# Fitting an antibody to the loops of VirB7

An exposed protein loop poses an awkward chemical problem. Oily side chains sit right beside backbone amides and charged groups, and a binder that covers the former risks cutting the latter off from water. The site here has that mixed character: loops carrying methionine, phenylalanine, tyrosine and several glycines, next to strands bearing leucine, glutamate and lysine.

The target is VirB7, a putative type IV secretion system lipoprotein from Sphingobacteriaceae, and the binder is an antibody Fv. All structures and binding effects here are computed rather than measured, so they may be mistaken.

Target sequence: MKKIVVLALFVAAVSGCSSMKNAEKTGTLTASGTIEKLGMTTFQYGTHLLKADNKTYALKSETINLDTYVDKKVTIKGKKVAGYPVDGGPELVDVTSVKL

Starting antibody: VH: EVQLVESGGGLVQPGGSLRLSCAASGYSISDRPTHWVRQAPGKGLEWIGGILAGKSKTIFSPKFKGRFTISADTSKNTAYLQMNSLRAEDTAVYYCARELFYFALDYWGQGTLVTVSS VL: DIQMTQSPSSLSASVGDRVTITCRASSSIVSFLYHWYQQKPGKAPKLLIYSGDNLASGVPSRFSGSRSGTDFTLTISSLQPEDFATYYCQQTYDPPTFGQGTKVEIK

This is the structural model for those sequences.
Amino acid sequence: MKKIVVLALFVAAVSGCSSMKNAEKTGTLTASGTIEKLGMTTFQYGTHLLKADNKTYALKSETINLDTYVDKKVTIKGKKVAGYPVDGGPELVDVTSVKL
Amino acid sequence: EVQLVESGGGLVQPGGSLRLSCAASGYSISDRPTHWVRQAPGKGLEWIGGILAGKSKTIFSPKFKGRFTISADTSKNTAYLQMNSLRAEDTAVYYCARELFYFALDYWGQGTLVTVSS
Amino acid sequence: DIQMTQSPSSLSASVGDRVTITCRASSSIVSFLYHWYQQKPGKAPKLLIYSGDNLASGVPSRFSGSRSGTDFTLTISSLQPEDFATYYCQQTYDPPTFGQGTKVEIK
Repeated sequence: MKKIVVLALFVAAVSGCSSMKNAEKTGTLTASGTIEKLGMTTFQYGTHLLKADNKTYALKSETINLDTYVDKKVTIKGKKVAGYPVDGGPELVDVTSVKL
Repeated sequence: EVQLVESGGGLVQPGGSLRLSCAASGYSISDRPTHWVRQAPGKGLEWIGGILAGKSKTIFSPKFKGRFTISADTSKNTAYLQMNSLRAEDTAVYYCARELFYFALDYWGQGTLVTVSS
Repeated sequence: DIQMTQSPSSLSASVGDRVTITCRASSSIVSFLYHWYQQKPGKAPKLLIYSGDNLASGVPSRFSGSRSGTDFTLTISSLQPEDFATYYCQQTYDPPTFGQGTKVEIK
């Protein structure tokens, strides 16, 4: 009975995991906008910006050369970086893919 | 409580050298960049450069590259400005400051005066 | 490179006045690349406004920042005795540069 309840909790947790998987996927970001270069880096907040319609994101990537997308409208995918935003600043995204 | 304290200022002859120190407390200089800014008497603010000690990365105003260097000692939680080939126009109060982000300098030291004079 | 033209270079005002200081950038930049500082004689600068319109810690609400195109404005809604100081804008997109300063004096 208690082990069947644990299995039922796993089923309810899978249903709640849809909500928790959505929460985990909210750490993964997809956004569209125009890429701008930050110019001289501040060391902490990445290298580029994504200017979306209603929000600006700070961007970094060790795998993608974001300079090749400056002034282009793109869709990016990446992960939100823990510890951001710093007070008053944008979210920081670690970009894993860029689509034109 | 975040504090920065500059030291090492003083009188120096033209062509001389001087090393300024910026002792930080209340945070680690490995976690936030440290910048140097100077102000000549009666003049405005002039950014010199900065360091993120945790990444061993420095950045400089093009004006000061070559004569000035920036370093840090994380075990002492202290940043340094080495100034060489000093000239009369280098006479200023030298501040160190902590970066919040994007060169927003949220905590400053009291400044140390460097006077370059014969 | 982005040039910052700060105006006026000085002004005289009375306690209670509304004071406006402007910095003009030579090209458009995003607001969070833009900051304001207050400096009193013999003291280090103090961060007032960061990222265009955010009050730094401990800064009174009579200070505000705004942007219109390439113009960035610091406003003091009702000047207080402790607000007589020099104010500097800072842009941070290109190598960070400060405006030349605006000295606010007692009329």

Residues are numbered sequentially along each chain, not by an antibody numbering scheme. Each variant is made from the baseline, the best design up to that point, and compared with it.

## The heavy chain around the target's Phe43 and Gln44

Heavy-chain Leu52Asp, in CDR-H2, is predicted to diminish binding. The leucine rests against the target's Phe43, whereas the aspartate variant has no reliable pose from which to read contacts. A carboxylate is costly to pull out of water, and a phenyl ring probably offers it little in return.

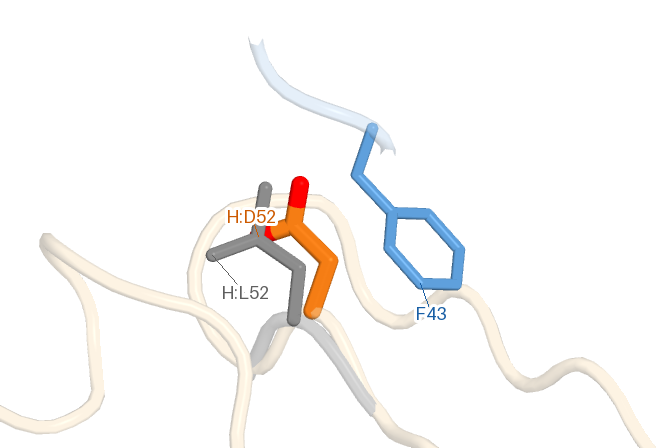
Heavy-chain Leu52Asp is overlaid on the earlier pose near Phe43, with the old side chain gray, the new one orange and target residues blue. Only one of the repeated predictions is pictured each time, with dashes for its possible hydrogen bonds; the text goes by what most predictions agree on, which may be fewer bonds.

With heavy-chain Pro33Arg, predicted affinity is much lower. This CDR-H1 proline lies against the target's Phe43 and Gln44, and with arginine the model cannot settle on a placement for the antibody. The change trades a compact, rigid ring for a long charged chain, so both crowding and a looser loop are plausible causes.

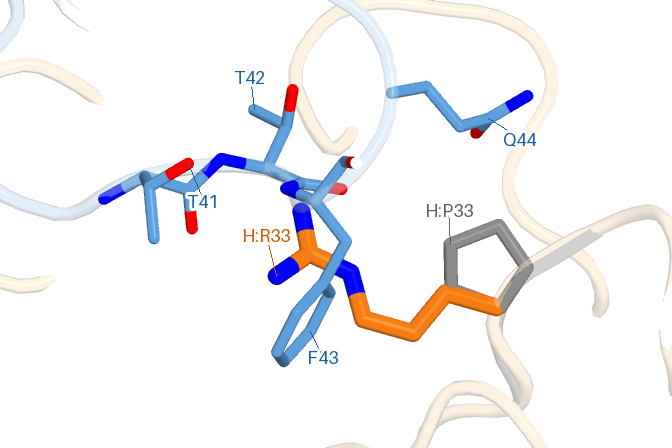
Heavy-chain Pro33Arg is overlaid on the earlier pose beside the target's Thr41, Thr42, Phe43 and Gln44.

Heavy-chain Leu100Asn, in CDR-H3, is predicted to be harmful. The leucine only grazes the target's Gln44, Val86 and Asp87, and the asparagine variant's pose is uncertain. Such light contacts explain little, though the leucine may help support its own loop.

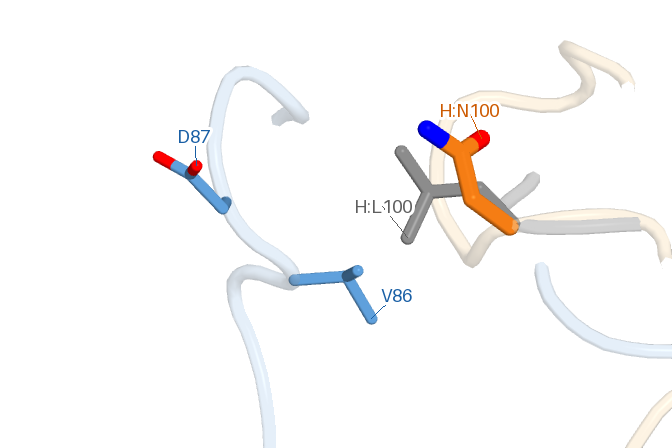
Heavy-chain Leu100Asn is shown on the earlier pose with the target's Val86 and Asp87.

Predicted affinity is lower for heavy-chain Arg32Ile. The CDR-H1 arginine brushes the target's Gln44 and Val86, and no dependable pose emerges with isoleucine. The lost positive charge could matter, since the target's Asp87 is next to Val86, but the baseline shows no salt bridge there at this stage.

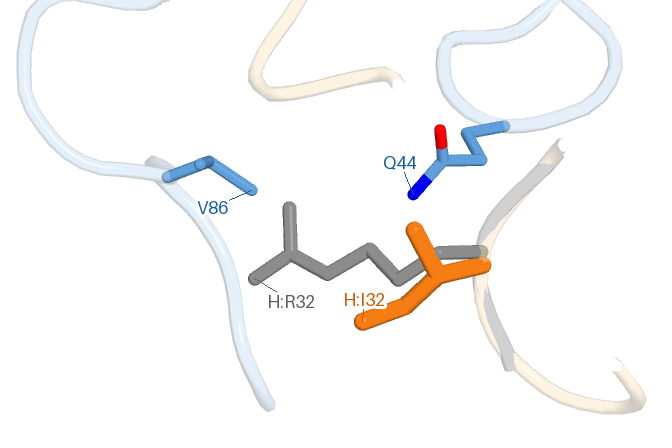
Heavy-chain Arg32Ile is laid onto the earlier pose near the target's Gln44 and Val86.

Heavy-chain Leu52Glu is predicted to weaken binding. As with aspartate, the leucine's contact with the target's Phe43 gives way to an unresolved pose. Glutamate reaches one carbon farther, so the shared result suggests that the trouble is negative charge more than length. The starting design remains the baseline.

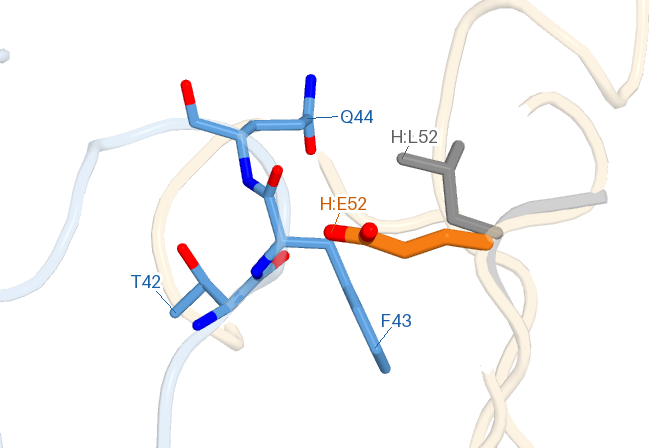
Heavy-chain Leu52Glu is superimposed on the earlier pose with the target's Thr42, Phe43 and Gln44.

## The target's strands and its glycine-rich loop

Light-chain Val30Asn, in CDR-L1, is predicted to boost binding. Valine makes only glancing contact with the target's Glu36, Leu49 and Lys51, while asparagine hydrogen-bonds to Glu36 and sits against Leu49. Its amide can donate a hydrogen bond to a carboxylate, which valine cannot do, and this likely accounts for the gain. Elsewhere, light-chain Tyr50 stops packing against the target's Asp87. This variant becomes the baseline.

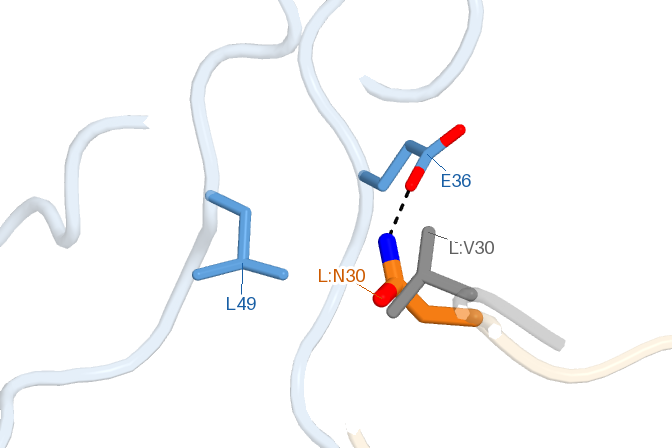
Light-chain Val30Asn appears with the target's Glu36 and Leu49, the old binder laid onto the new pose.

Heavy-chain Phe101His, in CDR-H3, lowers predicted affinity. Phenylalanine lies against the target's Tyr45, Gly88 and Gly89; histidine keeps Tyr45 and Gly89 but loses Gly88. Glycines leave their backbone open for a flat ring to cover, and the smaller, more polar imidazole seems to do that less well.

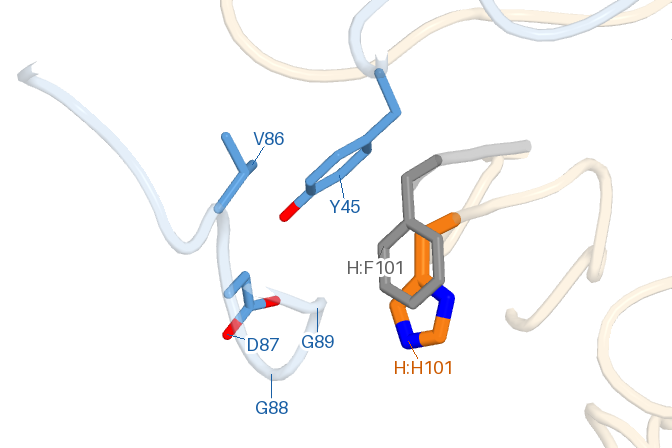
Heavy-chain Phe101His is shown with the target's Tyr45, Val86, Asp87, Gly88 and Gly89.

For heavy-chain Phe101Lys, predicted affinity is far lower. The ring that covered the target's Tyr45, Gly88 and Gly89 is gone, and the complex has no trustworthy pose. Although the target's Asp87 is nearby, a positive charge is apparently no substitute. Together with histidine, this points to a need for a broad, nonpolar face.

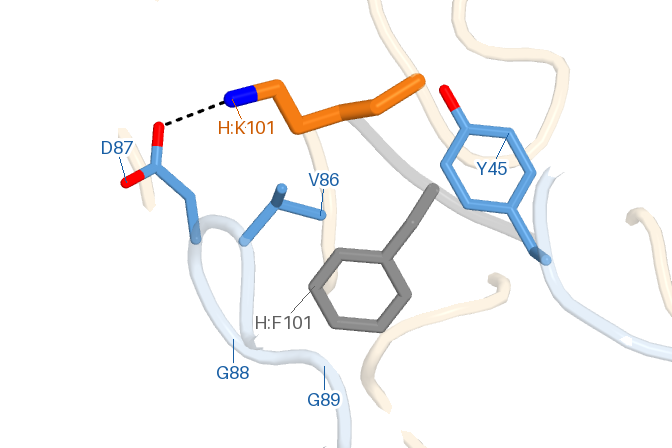
Heavy-chain Phe101Lys is drawn beside the target's Tyr45 and the stretch from Val86 to Gly89.

Light-chain Asn30Ile is predicted to be very harmful. Isoleucine still touches the target's Leu49 but cannot keep asparagine's hydrogen bond to Glu36. A new backbone hydrogen bond between light-chain Tyr93 and the target's Gly39 does not appear to compensate. Asn30 stays in the baseline.

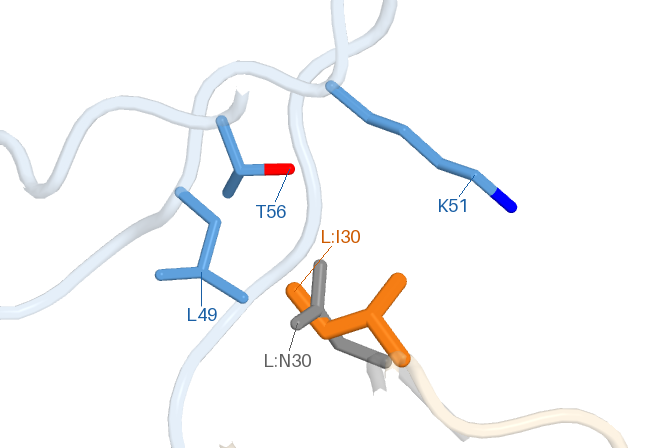
Light-chain Asn30Ile is shown near the target's Leu49, Lys51 and Thr56, with the old binder placed on the new pose.

## Along the target's loop from Leu38 to Tyr45

Light-chain Leu33Met is predicted to be harmless, with affinity about unchanged. Both side chains at this CDR-L1 position nestle against the target's Leu38. They are nonpolar and similar in size, so the contact seems tolerant of their different shapes. The baseline keeps leucine.

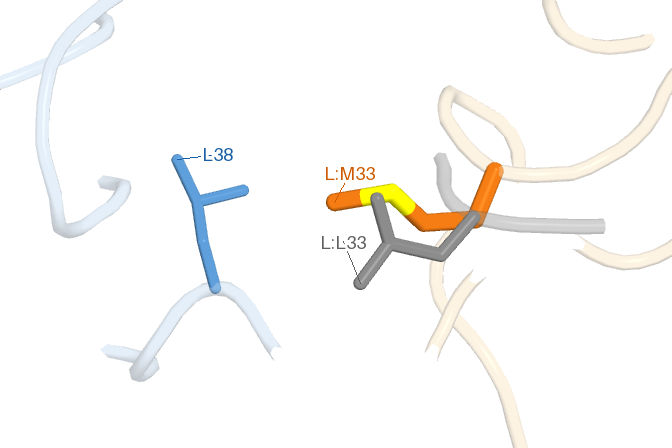
Light-chain Leu33Met is shown next to the target's Leu38.

A variant combining heavy-chain Lys55Arg, heavy-chain Tyr102Trp and light-chain Asp94Gly has lower predicted affinity. In CDR-H2, Lys55 only skims the target's Phe43, while arginine hydrogen-bonds to that residue's backbone. In CDR-H3, tryptophan retains the tyrosine's contacts with the target's Leu38, Tyr45 and Pro90 and also reaches Leu49. Position 94, in CDR-L3, hardly meets the target's Met40 either way.

Meanwhile, heavy-chain Ile59 loses its packing on Met40. A bulkier ring might shift the fit, or glycine might loosen its loop, but no single change can be blamed, and none is kept. Added contacts alone do not ensure a better prediction.

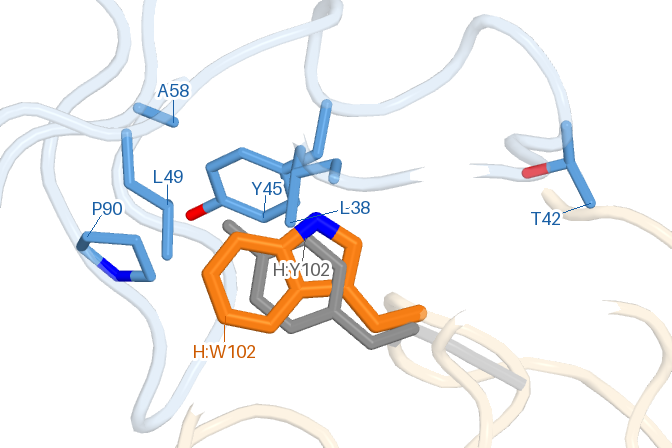
Heavy-chain Tyr102Trp is shown among the target's Leu38, Thr42, Tyr45, Leu49, Ala58 and Pro90.

Heavy-chain Asp31Asn, in CDR-H1, leaves predicted affinity essentially where it was. Aspartate scarcely contacts the target's Gln44, whereas asparagine hydrogen-bonds to it through its own backbone. Light-chain Tyr50 also gains a hydrogen bond to the backbone of the target's Asp87. Neither bond uses the new side chain, and exposed hydrogen bonds may do little more than replace those made with water. The change is not adopted.

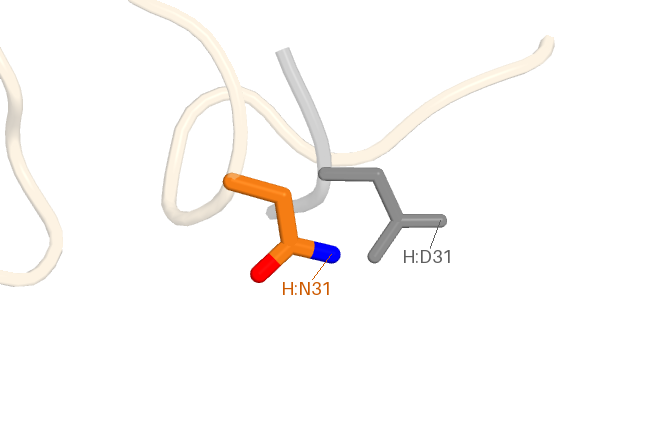
Heavy-chain Asp31Asn is shown alone, with no target residue close enough to be drawn.

Heavy-chain Tyr102Phe is predicted to be helpful. Both rings pack against the target's Leu38, Tyr45 and Pro90, so the contacts do not account for the difference. One reasonable inference is that tyrosine's hydroxyl gives up water in these largely nonpolar surroundings without finding a good partner, a cost that phenylalanine avoids. Phe102 joins light-chain Asn30 in the baseline.

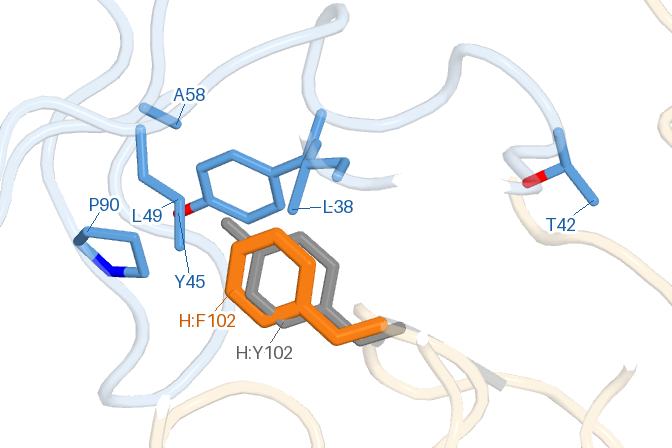
Heavy-chain Tyr102Phe is drawn with the target's Leu38, Thr42, Tyr45, Leu49, Ala58 and Pro90.

Light-chain Pro96Tyr, in CDR-L3, is predicted to diminish binding. Tyrosine packs against the target's Met40, which proline only grazes, and the backbone of heavy-chain Asp31 gains a hydrogen bond to the target's Gln44. However, heavy-chain Pro33 loses its packing on Gln44, heavy-chain Leu100 loses its backbone hydrogen bond to the same residue, and heavy-chain Phe103 comes away from the target's Thr41. The larger ring may win its local contact by nudging the heavy chain out of place.

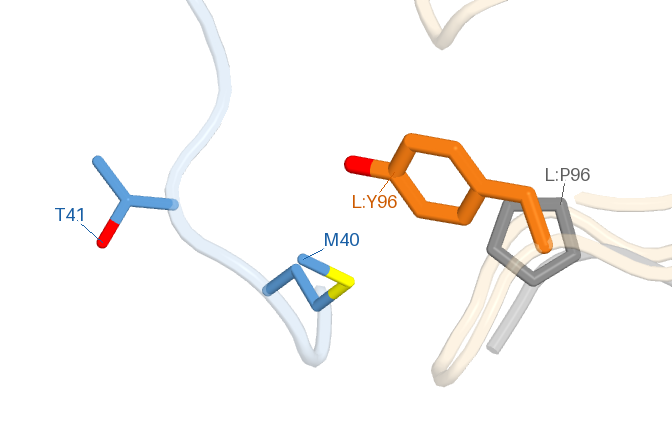
Light-chain Pro96Tyr is shown beside the target's Met40 and Thr41.

## CDR-L1 and CDR-H2 at the flanks of the site

Light-chain Asn30Ile, now made on the baseline carrying heavy-chain Phe102, gives much lower predicted affinity. The hydrogen bond to the target's Glu36 disappears, and isoleucine rests on Thr56 instead of Leu49. Light-chain Tyr93 gains a hydrogen bond to the backbone of the target's Lys37 and light-chain Asp94 meets Gly39, while light-chain Leu33 leaves Leu38. These rearrangements differ from the earlier isoleucine variant's, making the missing Glu36 bond the likeliest common cause.

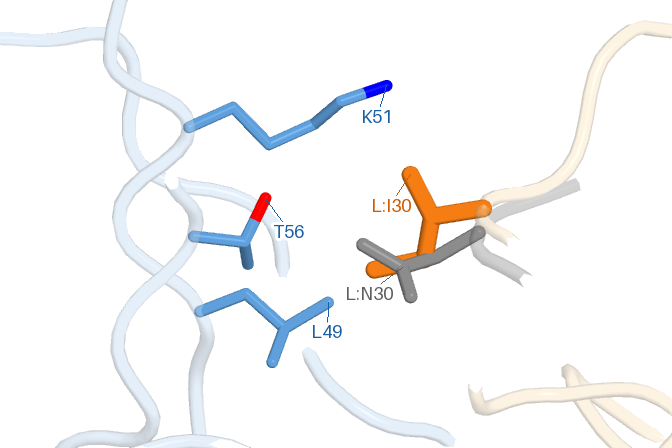
Light-chain Asn30Ile appears with the target's Leu49, Lys51 and Thr56, the old binder overlaid on the new pose.

Light-chain Asn30Val, which restores the starting residue, is predicted to diminish binding sharply. Valine holds on to the target's Leu49 but offers Glu36 no hydrogen bond. Farther off, heavy-chain Leu100 loses its backbone bond to the target's Gln44, and heavy-chain Phe101 loses contact with Gly88. Asparagine may therefore help position the whole antibody, in a way that neither branched nonpolar residue can.

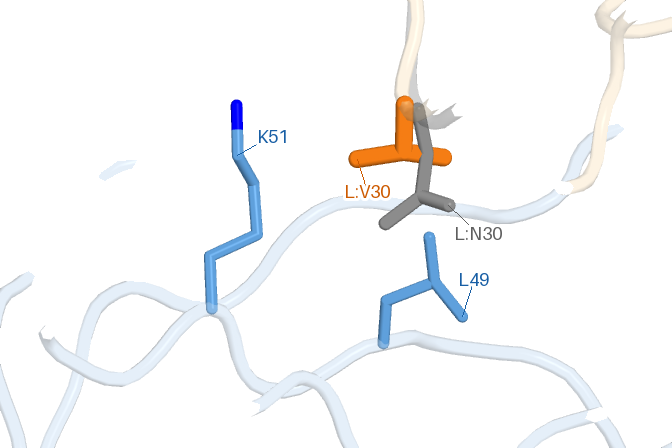
Light-chain Asn30Val is shown near the target's Leu49 and Lys51, with the old binder set onto the new pose.

A variant combining heavy-chain Leu52Tyr, light-chain Ser31Glu and light-chain Phe32Leu has higher predicted affinity. Leu52 lies against the target's Gln44 in this baseline, and tyrosine extends that contact to Thr42. In CDR-L1, neither serine nor glutamate at position 31 engages the target consistently. Leucine at position 32 preserves the phenylalanine's packing on the target's Leu49 and Thr56 but gives up Pro90.

Tyrosine plausibly suits position 52 because it covers more of the loop without the charge of aspartate or glutamate. Still, no variant separates these changes, so the credit belongs to the group, and all three enter the baseline.

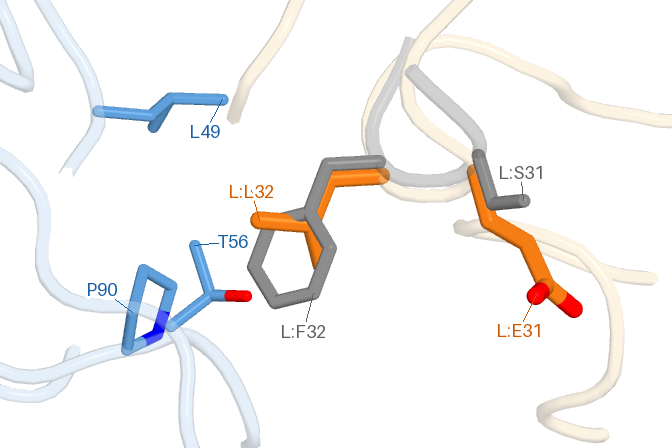
Light-chain Phe32Leu and Ser31Glu are shown with the target's Leu49, Thr56 and Pro90.

Heavy-chain Lys55Glu is predicted to be harmful. Lysine now lies against the target's Phe43, while glutamate makes no lasting contact with the target. Lysine's long hydrocarbon stem can rest on a ring, and its positive charge is compatible with an aromatic face; the shorter, negative glutamate probably prefers water. Lysine is retained.

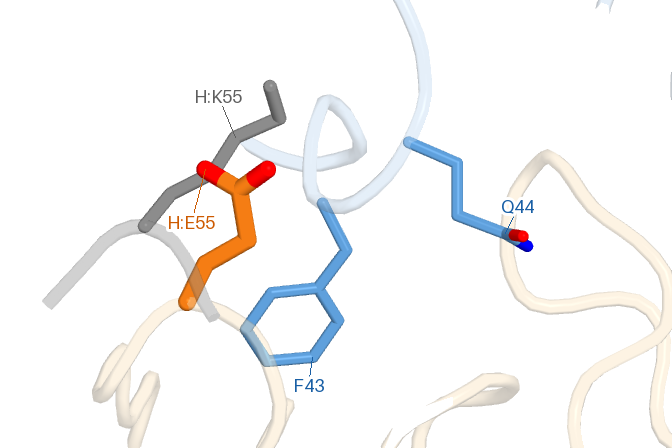
Heavy-chain Lys55Glu is shown near the target's Phe43 and Gln44.

## The interface as a whole

The best design carries heavy-chain Leu52Tyr and Tyr102Phe with light-chain Val30Asn, Ser31Glu and Phe32Leu. Its predicted affinity is far higher than that of the starting antibody, and its interface is modelled with confidence.

Final antibody: VH: EVQLVESGGGLVQPGGSLRLSCAASGYSISDRPTHWVRQAPGKGLEWIGGIYAGKSKTIFSPKFKGRFTISADTSKNTAYLQMNSLRAEDTAVYYCARELFFFALDYWGQGTLVTVSS VL: DIQMTQSPSSLSASVGDRVTITCRASSSINELLYHWYQQKPGKAPKLLIYSGDNLASGVPSRFSGSRSGTDFTLTISSLQPEDFATYYCQQTYDPPTFGQGTKVEIK

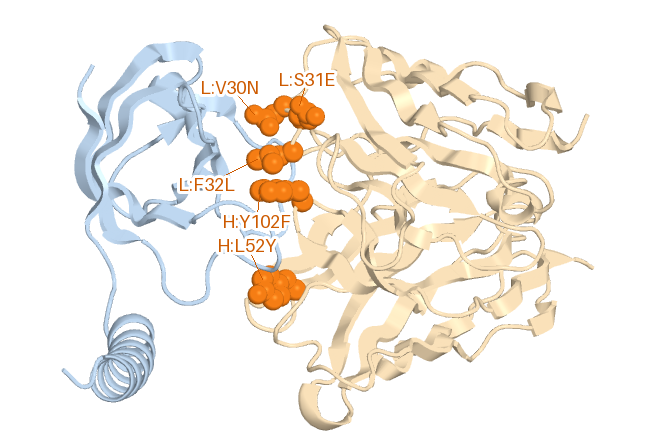
The final complex has the target in pale blue, the binder in pale orange and the side chains that differ from the start as orange spheres.

The predictions favor nonpolar rings in CDR-H3. Heavy-chain Phe101 covers the target's Tyr45, Val86, Gly88 and Gly89, and heavy-chain Phe102 sits among Leu38, Tyr45, Leu49 and Pro90, where it fares better than tyrosine. The target's Met40 is surrounded by heavy-chain Trp47, Ile59 and Phe103 and light-chain Pro95, none of which was varied. Against the target's Leu38, either leucine or methionine serves at light-chain position 33.

At the edges, the clearest predicted preference is for light-chain Asn30, a small, neutral hydrogen-bond donor facing the target's Glu36. On the heavy-chain side, the predictions favor keeping compact Pro33 and an uncharged residue at 52 against the target's Thr42 and Gln44, Lys55 against Phe43, and Leu100, whose backbone bonds to Gln44. They also favor heavy-chain Arg32, which forms a salt bridge with the target's Asp87 in the final model. Light-chain Arg67 lies near the like-charged target Lys51, a possible liability that remains untested.

The predictions disfavor acids at heavy-chain positions 52 and 55, arginine at heavy-chain 33, histidine or lysine at heavy-chain 101, valine or isoleucine at light-chain 30, and a bulky tyrosine at light-chain 96. Overall, they favor close nonpolar cover over the target's loops, with polar groups placed where the target offers them a partner.